# Mutating a minibinder against the Obg OCT domain

The target is the OCT domain of the GTPase Obg from Clostridium kluyveri.

Target sequence: KFIPEEKRFTYEIEKQGNVYVVKGSFVDRLLASINVNDANELRYFHKVLQNKGVMKQLIDMGIKDGDVVRLNDFEFDYIL

Starting binder: QRVLTPEEEEFREDVQRDLRENRPELADFEVTIDDSYDVEEGGATIRTITYTLTHPETGETRTIYAVLFEEVN

All structures and binding outcomes here are computed, and none has been measured.

## The binder's strands and first helix

Candidate 1 combines Glu8Asp in the first helix with Thr63Trp, Ile64Ala and Tyr65Ile in the third strand. The predicted effect is negative. Neither it nor the starting design, the initial baseline, can be placed reliably on the target, so contacts offer no explanation.

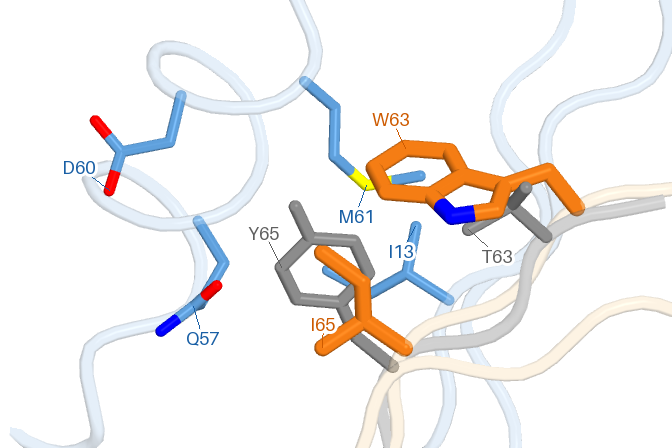
Tyr65Ile and Thr63Trp near target Ile13, Gln57 and Met61, with old side chains gray, new ones orange and target residues blue. These views use one predicted model apiece and draw its polar contacts as dashes; the text follows the consensus of the predictions, so the two can differ.

Candidate 2 carries Val67Arg, in the third strand, and the prediction is essentially unchanged. Swapping a small hydrophobic side chain for a long, positive one leaves the binding mode unsettled.

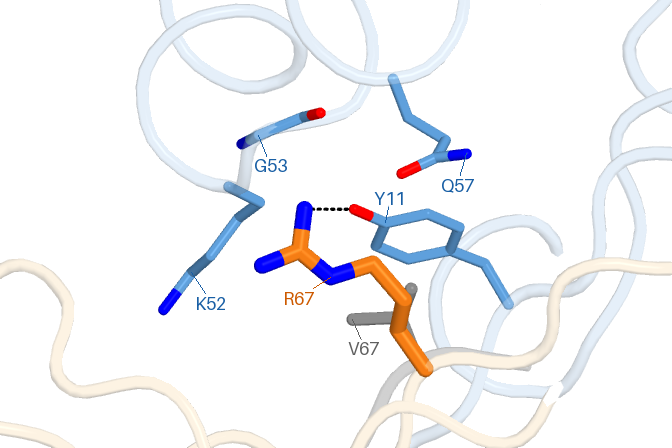
Val67Arg with target Tyr11, Lys52 and Gln57.

Candidate 3 joins helical Glu7Trp to third-strand Ile64Asn, Val67Tyr and Glu71Asp. It comes out behind in the prediction, with no trustworthy contacts to show why.

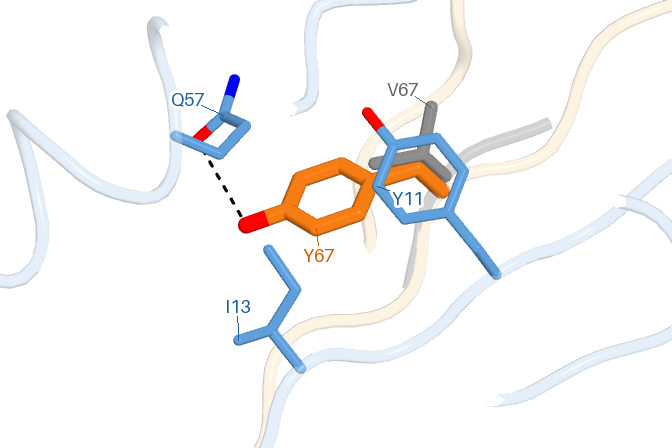
Val67Tyr with target Tyr11, Ile13 and Gln57.

Candidate 4 makes Ile49Tyr and Tyr51Arg in the second strand, and Glu70Val and Glu71Asp in the third. The modelled interaction gets weaker, and the placement remains uncertain.

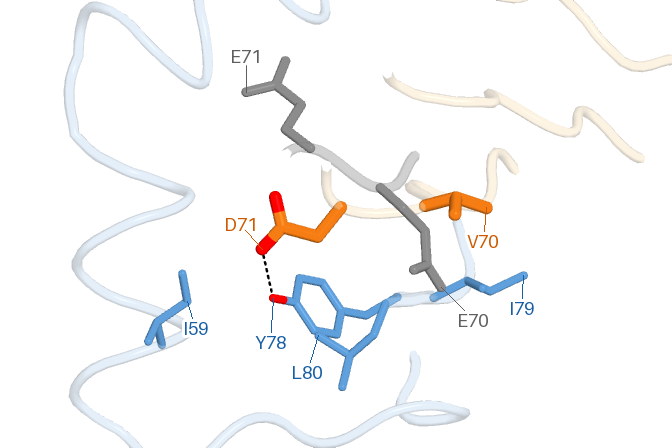
Glu71Asp and Glu70Val near target Ile59, Tyr78 and Ile79, with the old binder overlaid on the new pose.

Candidate 5 isolates Val67Tyr, and the predicted effect is about neutral. This suggests that candidate 3's decline involves its other mutations.

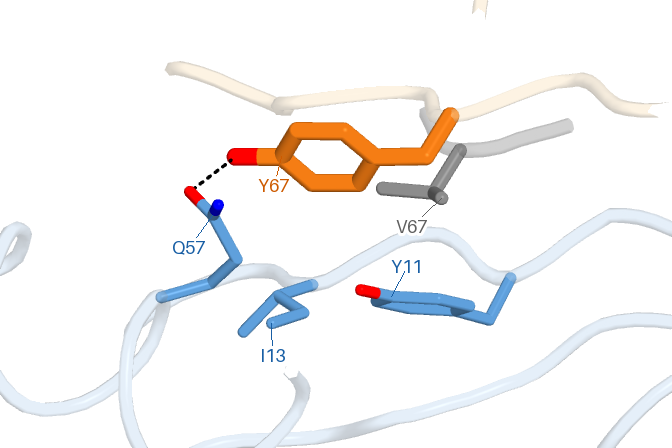
Val67Tyr beside target Tyr11, Ile13 and Gln57.

Candidate 6, Phe69Gln, is expected to be a weaker binder. A third-strand aromatic ring gives way to a polar amide, though the geometry is too doubtful to identify a lost contact.

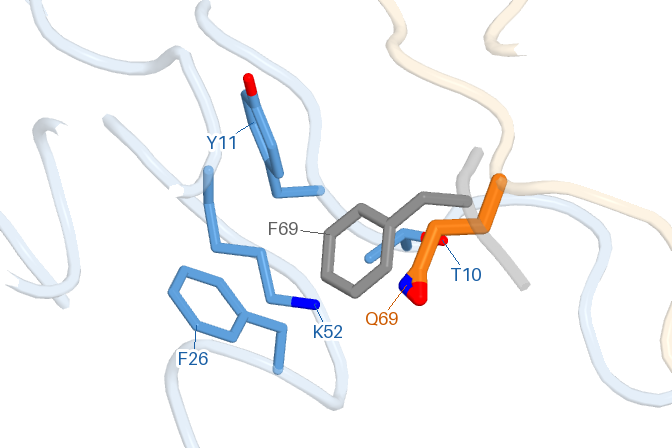
Phe69Gln with target Thr10, Tyr11, Phe26 and Lys52.

Candidate 7 adds a hydroxyl to the first helix through Phe11Tyr. The predicted effect is negative, for reasons the unresolved interface cannot reveal.

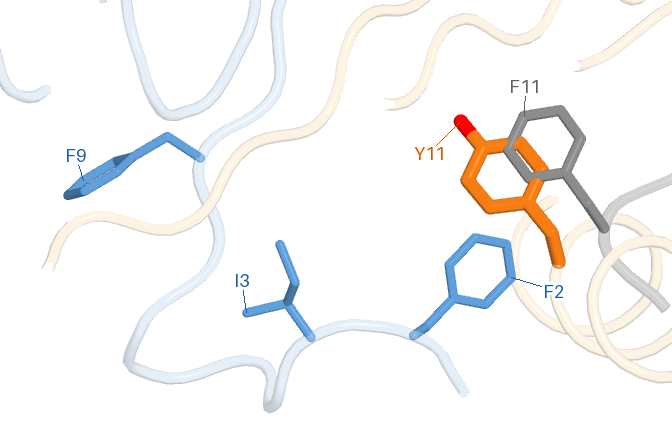
Phe11Tyr with target Phe2, Ile3 and Phe9.

Candidate 8 rewrites part of the third strand with Val67Met, Leu68Asn and Phe69Tyr, and falls behind in the prediction. Again no dependable complex emerges, and the starting design remains the baseline.

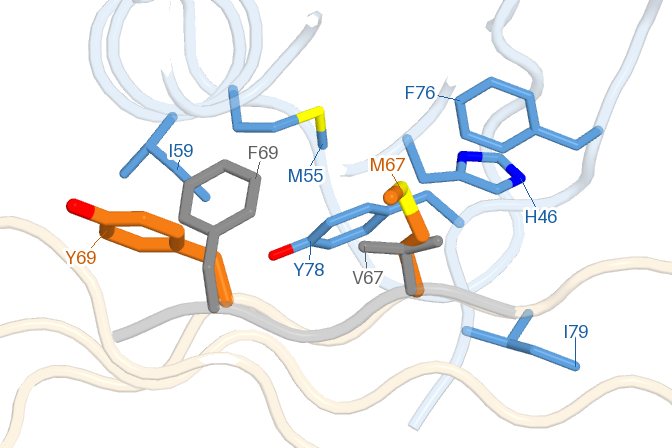
Val67Met and Phe69Tyr near target His46, Met55 and Phe76, with the old binder overlaid on the new pose.

Candidate 9 combines helical Val15Ala with third-strand Tyr65Phe and Val67Arg. The modelled interaction gets stronger, and this becomes the baseline. A defined interface appears: the backbones of binder Phe65 and Arg67 hydrogen-bond to those of target Ile13 and Tyr11, respectively, pairing strand with strand.

Phe65 rests against target Tyr11, Gln57 and Met61, a partly hydrophobic surface that plausibly suits a ring without a hydroxyl. Arg67 lies along target Tyr11 and hydrogen-bonds to the backbone of target Phe9, while binder Ala15 makes no lasting contact. Since Val67Arg alone is neutral, the gain appears to need at least one of its companions.

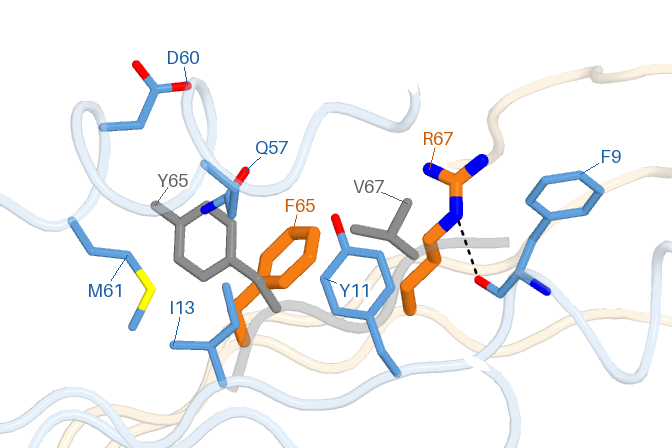
Tyr65Phe and Val67Arg with target Phe9, Tyr11, Ile13, Gln57 and Met61.

## Along the target strand and its charged neighbors

Candidate 10 carries Arg62Lys in a loop, plus Ala66Phe and Phe69Arg in the third strand. It is expected to be a far weaker binder. In the baseline, Arg62 forms a salt bridge with target Glu14 and touches Gln16, Ala66 grazes target Tyr11 and Glu12, and Phe69 sits against target Thr10. The mutant has no reliable placement. Added bulk or charge may disrupt the strand pairing, but no single mutation can be blamed.

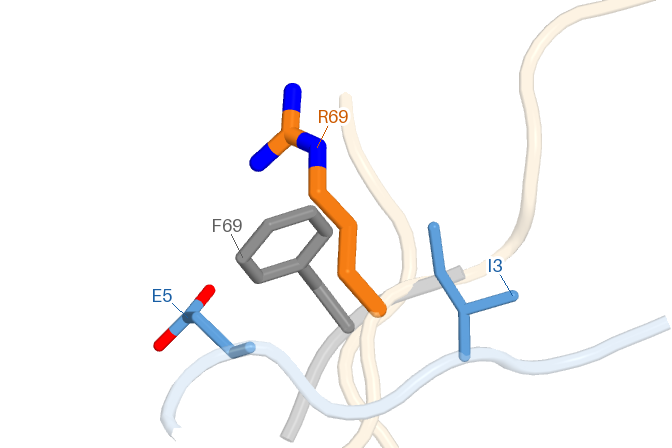
Phe69Arg near target Ile3 and Glu5, with the old binder overlaid on the new pose.

Candidate 11 introduces Ala44Lys in the second strand, Thr58Asp in a loop, and Leu68Asp and Glu70Tyr in the third strand. It comes out far ahead in the prediction and becomes the baseline. Where Leu68 only brushes target Thr10, Asp68 packs against it and forms a salt bridge with target Arg8. Tyr70 settles onto target Ile3 and Arg8, whereas Glu70 has no consistent partner. Positions 44 and 58 stay out of steady contact.

The binder also shifts. Its Arg23 switches from target Glu14 to Glu12, its Glu41 pairs with target Lys52, and its Arg67 gains a hydrogen bond to target Tyr11. Binder Thr63 loses its backbone bond to target Lys15, and Phe65 leaves target Met61. Offering Arg8 both an opposite charge and a flat ring probably helps, although the mutations are not tested separately.

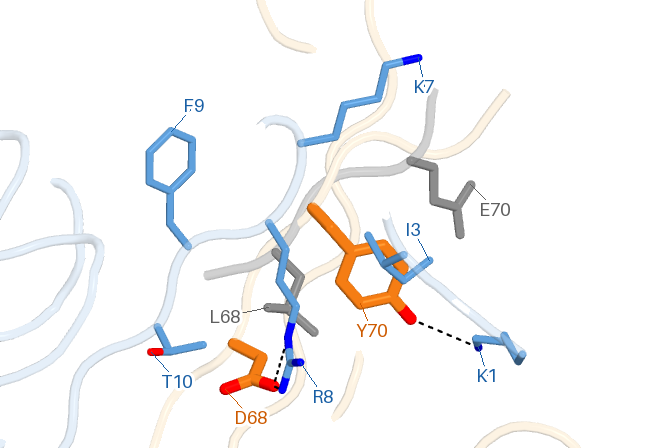
Leu68Asp and Glu70Tyr near target Ile3, Arg8 and Thr10, with the old binder overlaid on the new pose.

Candidate 12 makes Val39Glu in the first strand, and the modelled interaction gets much weaker. Neither side chain steadily touches the target, so the effect seems indirect. Binder Glu41 loses its salt bridge to target Lys52, which now lies near the binder's like-charged Lys44. Binder Arg23 returns to target Glu14, Thr63 regains its backbone bond, and Arg67 drops its added bond to target Tyr11. Valine favors strands, so replacing it may disturb how this region is held.

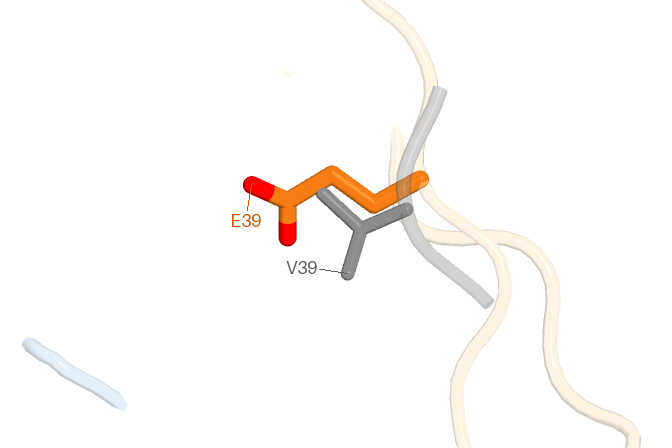
Val39Glu, with the old binder overlaid on the new pose and no target residue close enough to draw.

Candidate 13 combines Val39Glu with Glu25Asp in a loop and Phe65Leu. The predicted effect is strongly negative. Leu65 keeps the backbone bond to target Ile13 but trades packing on Tyr11 for Met61, while positions 25 and 39 make no stable contact. Binder Glu41 again loses target Lys52, and binder Asp18 approaches the similarly negative target Glu12. Given candidate 12, Val39Glu could account for much of the decline.

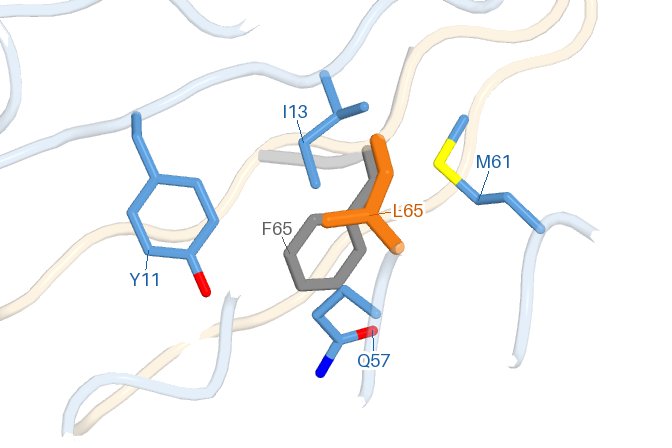
Phe65Leu with target Tyr11, Ile13, Gln57 and Met61.

## Around target Thr10 and Tyr11

Candidate 14 restores starting residues through Phe65Tyr, Arg67Val and Tyr70Glu. It comes out far behind in the prediction. The strands pair in a different register: the backbone at binder position 65 bonds to target Tyr11 instead of Ile13, and position 67 to Phe9 instead of Tyr11. Valine cannot supply arginine's side-chain hydrogen bonds, and Glu70 pairs with target Lys7 in place of tyrosine's packing on Ile3 and Arg8. Together, the replaced side chains seem to help set the register.

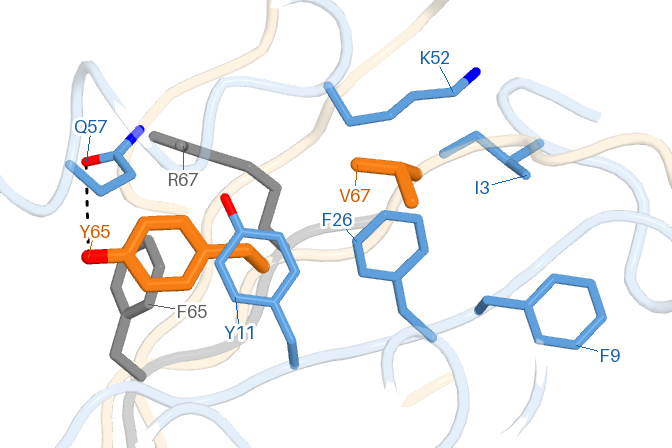
Arg67Val and Phe65Tyr near target Phe9, Tyr11, Phe26 and Gln57, with the old binder overlaid on the new pose.

Candidate 15 carries Ile64Asn, Phe65Thr, Arg67Phe and, at the chain's end, Asn73Gln. The modelled interaction gets far weaker, and the binder no longer has a dependable position. The mutations remove the isoleucine lying against target Glu12 and Glu14, the ring against Tyr11, Ile13 and Gln57, and the arginine bonding to Tyr11 and the Lys52 backbone. These losses are likelier causes than the change to Asn73, which has no regular partner.

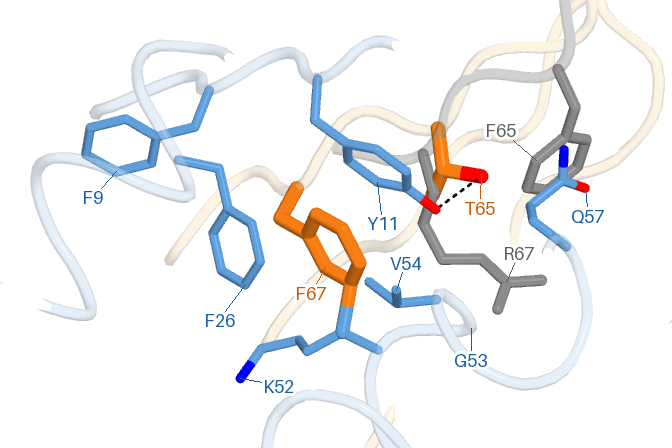
Arg67Phe and Phe65Thr near target Tyr11, Lys52 and Gln57, with the old binder overlaid on the new pose.

Candidate 16, Tyr51Arg in the second strand, comes out slightly ahead in the prediction and is the new baseline. The tyrosine skims target Arg8, and the arginine only skims Thr10. Meanwhile, binder Asp68 gains a hydrogen bond to target Thr10, and binder Phe69 loses contact with target Phe26. The small benefit may come from better positioning of Asp68.

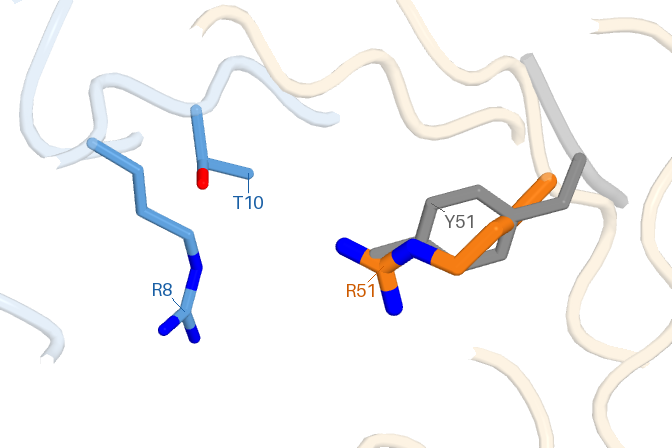
Tyr51Arg with target Arg8 and Thr10.

Candidate 17 combines helical Glu10Ile with Ile64Asn, Arg67Thr and Asp68His. The predicted effect is large and negative, and the binding mode becomes uncertain. Threonine lacks Arg67's reach, and histidine cannot offer Asp68's negative charge to target Arg8. The side chains packing against target Phe2, Glu12 and Glu14 also change, so the causes cannot be separated.

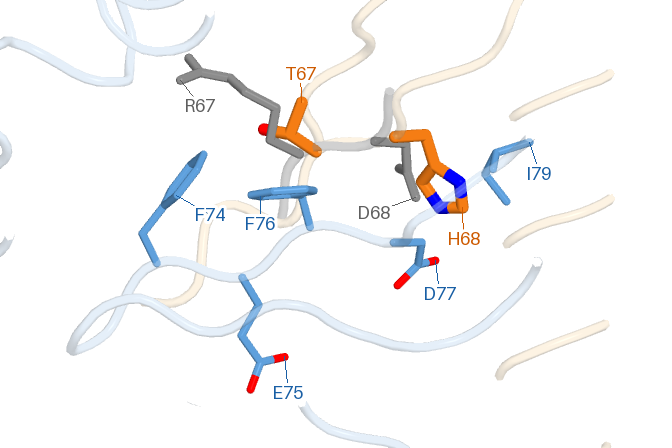
Arg67Thr and Asp68His near target Phe74, Glu75 and Phe76, with the old binder overlaid on the new pose.

## Around target Ile13 and Glu14

Candidate 18 tests Phe65Leu alone and is expected to be a slightly weaker binder. Leucine preserves the backbone bond to target Ile13 and the Gln57 contact, but exchanges packing on Tyr11 and Ile13 for Met61. Binder Asp68 stops packing against target Thr10, while the first helix gains contacts with target Lys1 and Phe2. A smaller hydrophobic residue apparently does most of the ring's job.

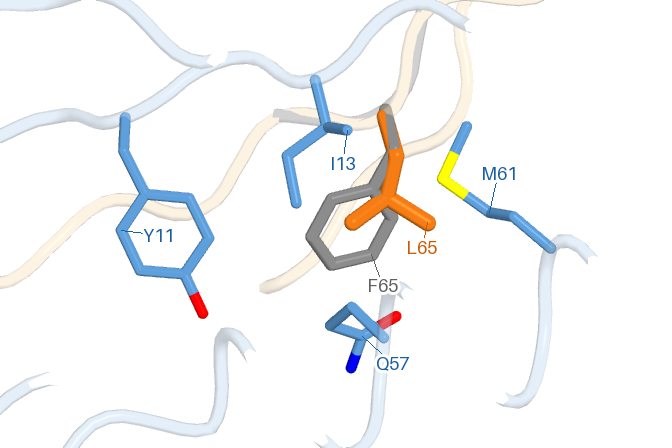
Phe65Leu beside target Tyr11, Ile13, Gln57 and Met61.

Candidate 19 makes helical Asp18Gln together with Arg62Tyr and Ile64His. The modelled interaction gets much weaker. Neutral Tyr62 loses the salt bridge to target Glu14, and His64 touches Glu14 but no longer Glu12. New contacts, including binder Gln18 against target Phe2, do not compensate. A poorer match to these acidic residues is a plausible cause, though no mutation is isolated.

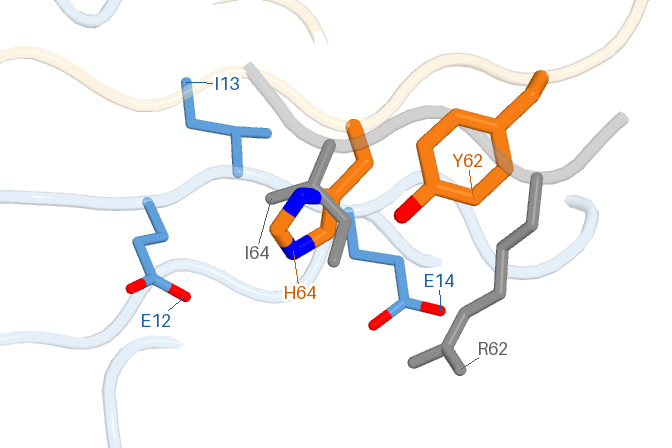
Ile64His and Arg62Tyr with target Glu12, Ile13 and Glu14.

## The whole interface

Candidate 16 is the best design overall, predicted to bind far more strongly than the start and with a confidently modelled interface. It carries Val15Ala, Ala44Lys, Tyr51Arg, Thr58Asp, Tyr65Phe, Val67Arg, Leu68Asp and Glu70Tyr.

Final binder: QRVLTPEEEEFREDAQRDLRENRPELADFEVTIDDSYDVEEGGKTIRTITRTLTHPEDGETRTIFARDFYEVN

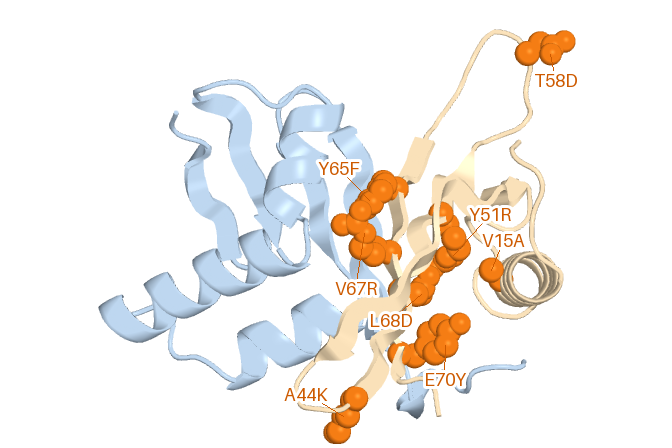
The final complex, with the target pale blue, the binder pale orange and side chains that differ from the start as orange spheres.

The predictions favor a binder strand whose positions 65, 67 and 69 pair with the backbones of target Ile13, Tyr11 and Phe9. Along it, they favor a hydrophobic residue at 65, with phenylalanine slightly ahead of leucine, and a long hydrogen-bond donor at 67. An aromatic ring at 69 covers target Phe9, Tyr11 and Lys52, while an acid at 68 and a ring at 70 engage target Arg8. Most of these preferences rest on combined mutations.

Around that core, the favored design matches charges: binder Arg23, Arg62 and Glu41 meet target Glu12, Glu14 and Lys52, respectively. Binder Ile64 packs against those target glutamates, and binder Glu10 and Asp14 against target Phe2. The predictions argue against removing these charge pairs, replacing several central strand residues at once, or putting glutamate at position 39, even though it makes no steady contact with the target.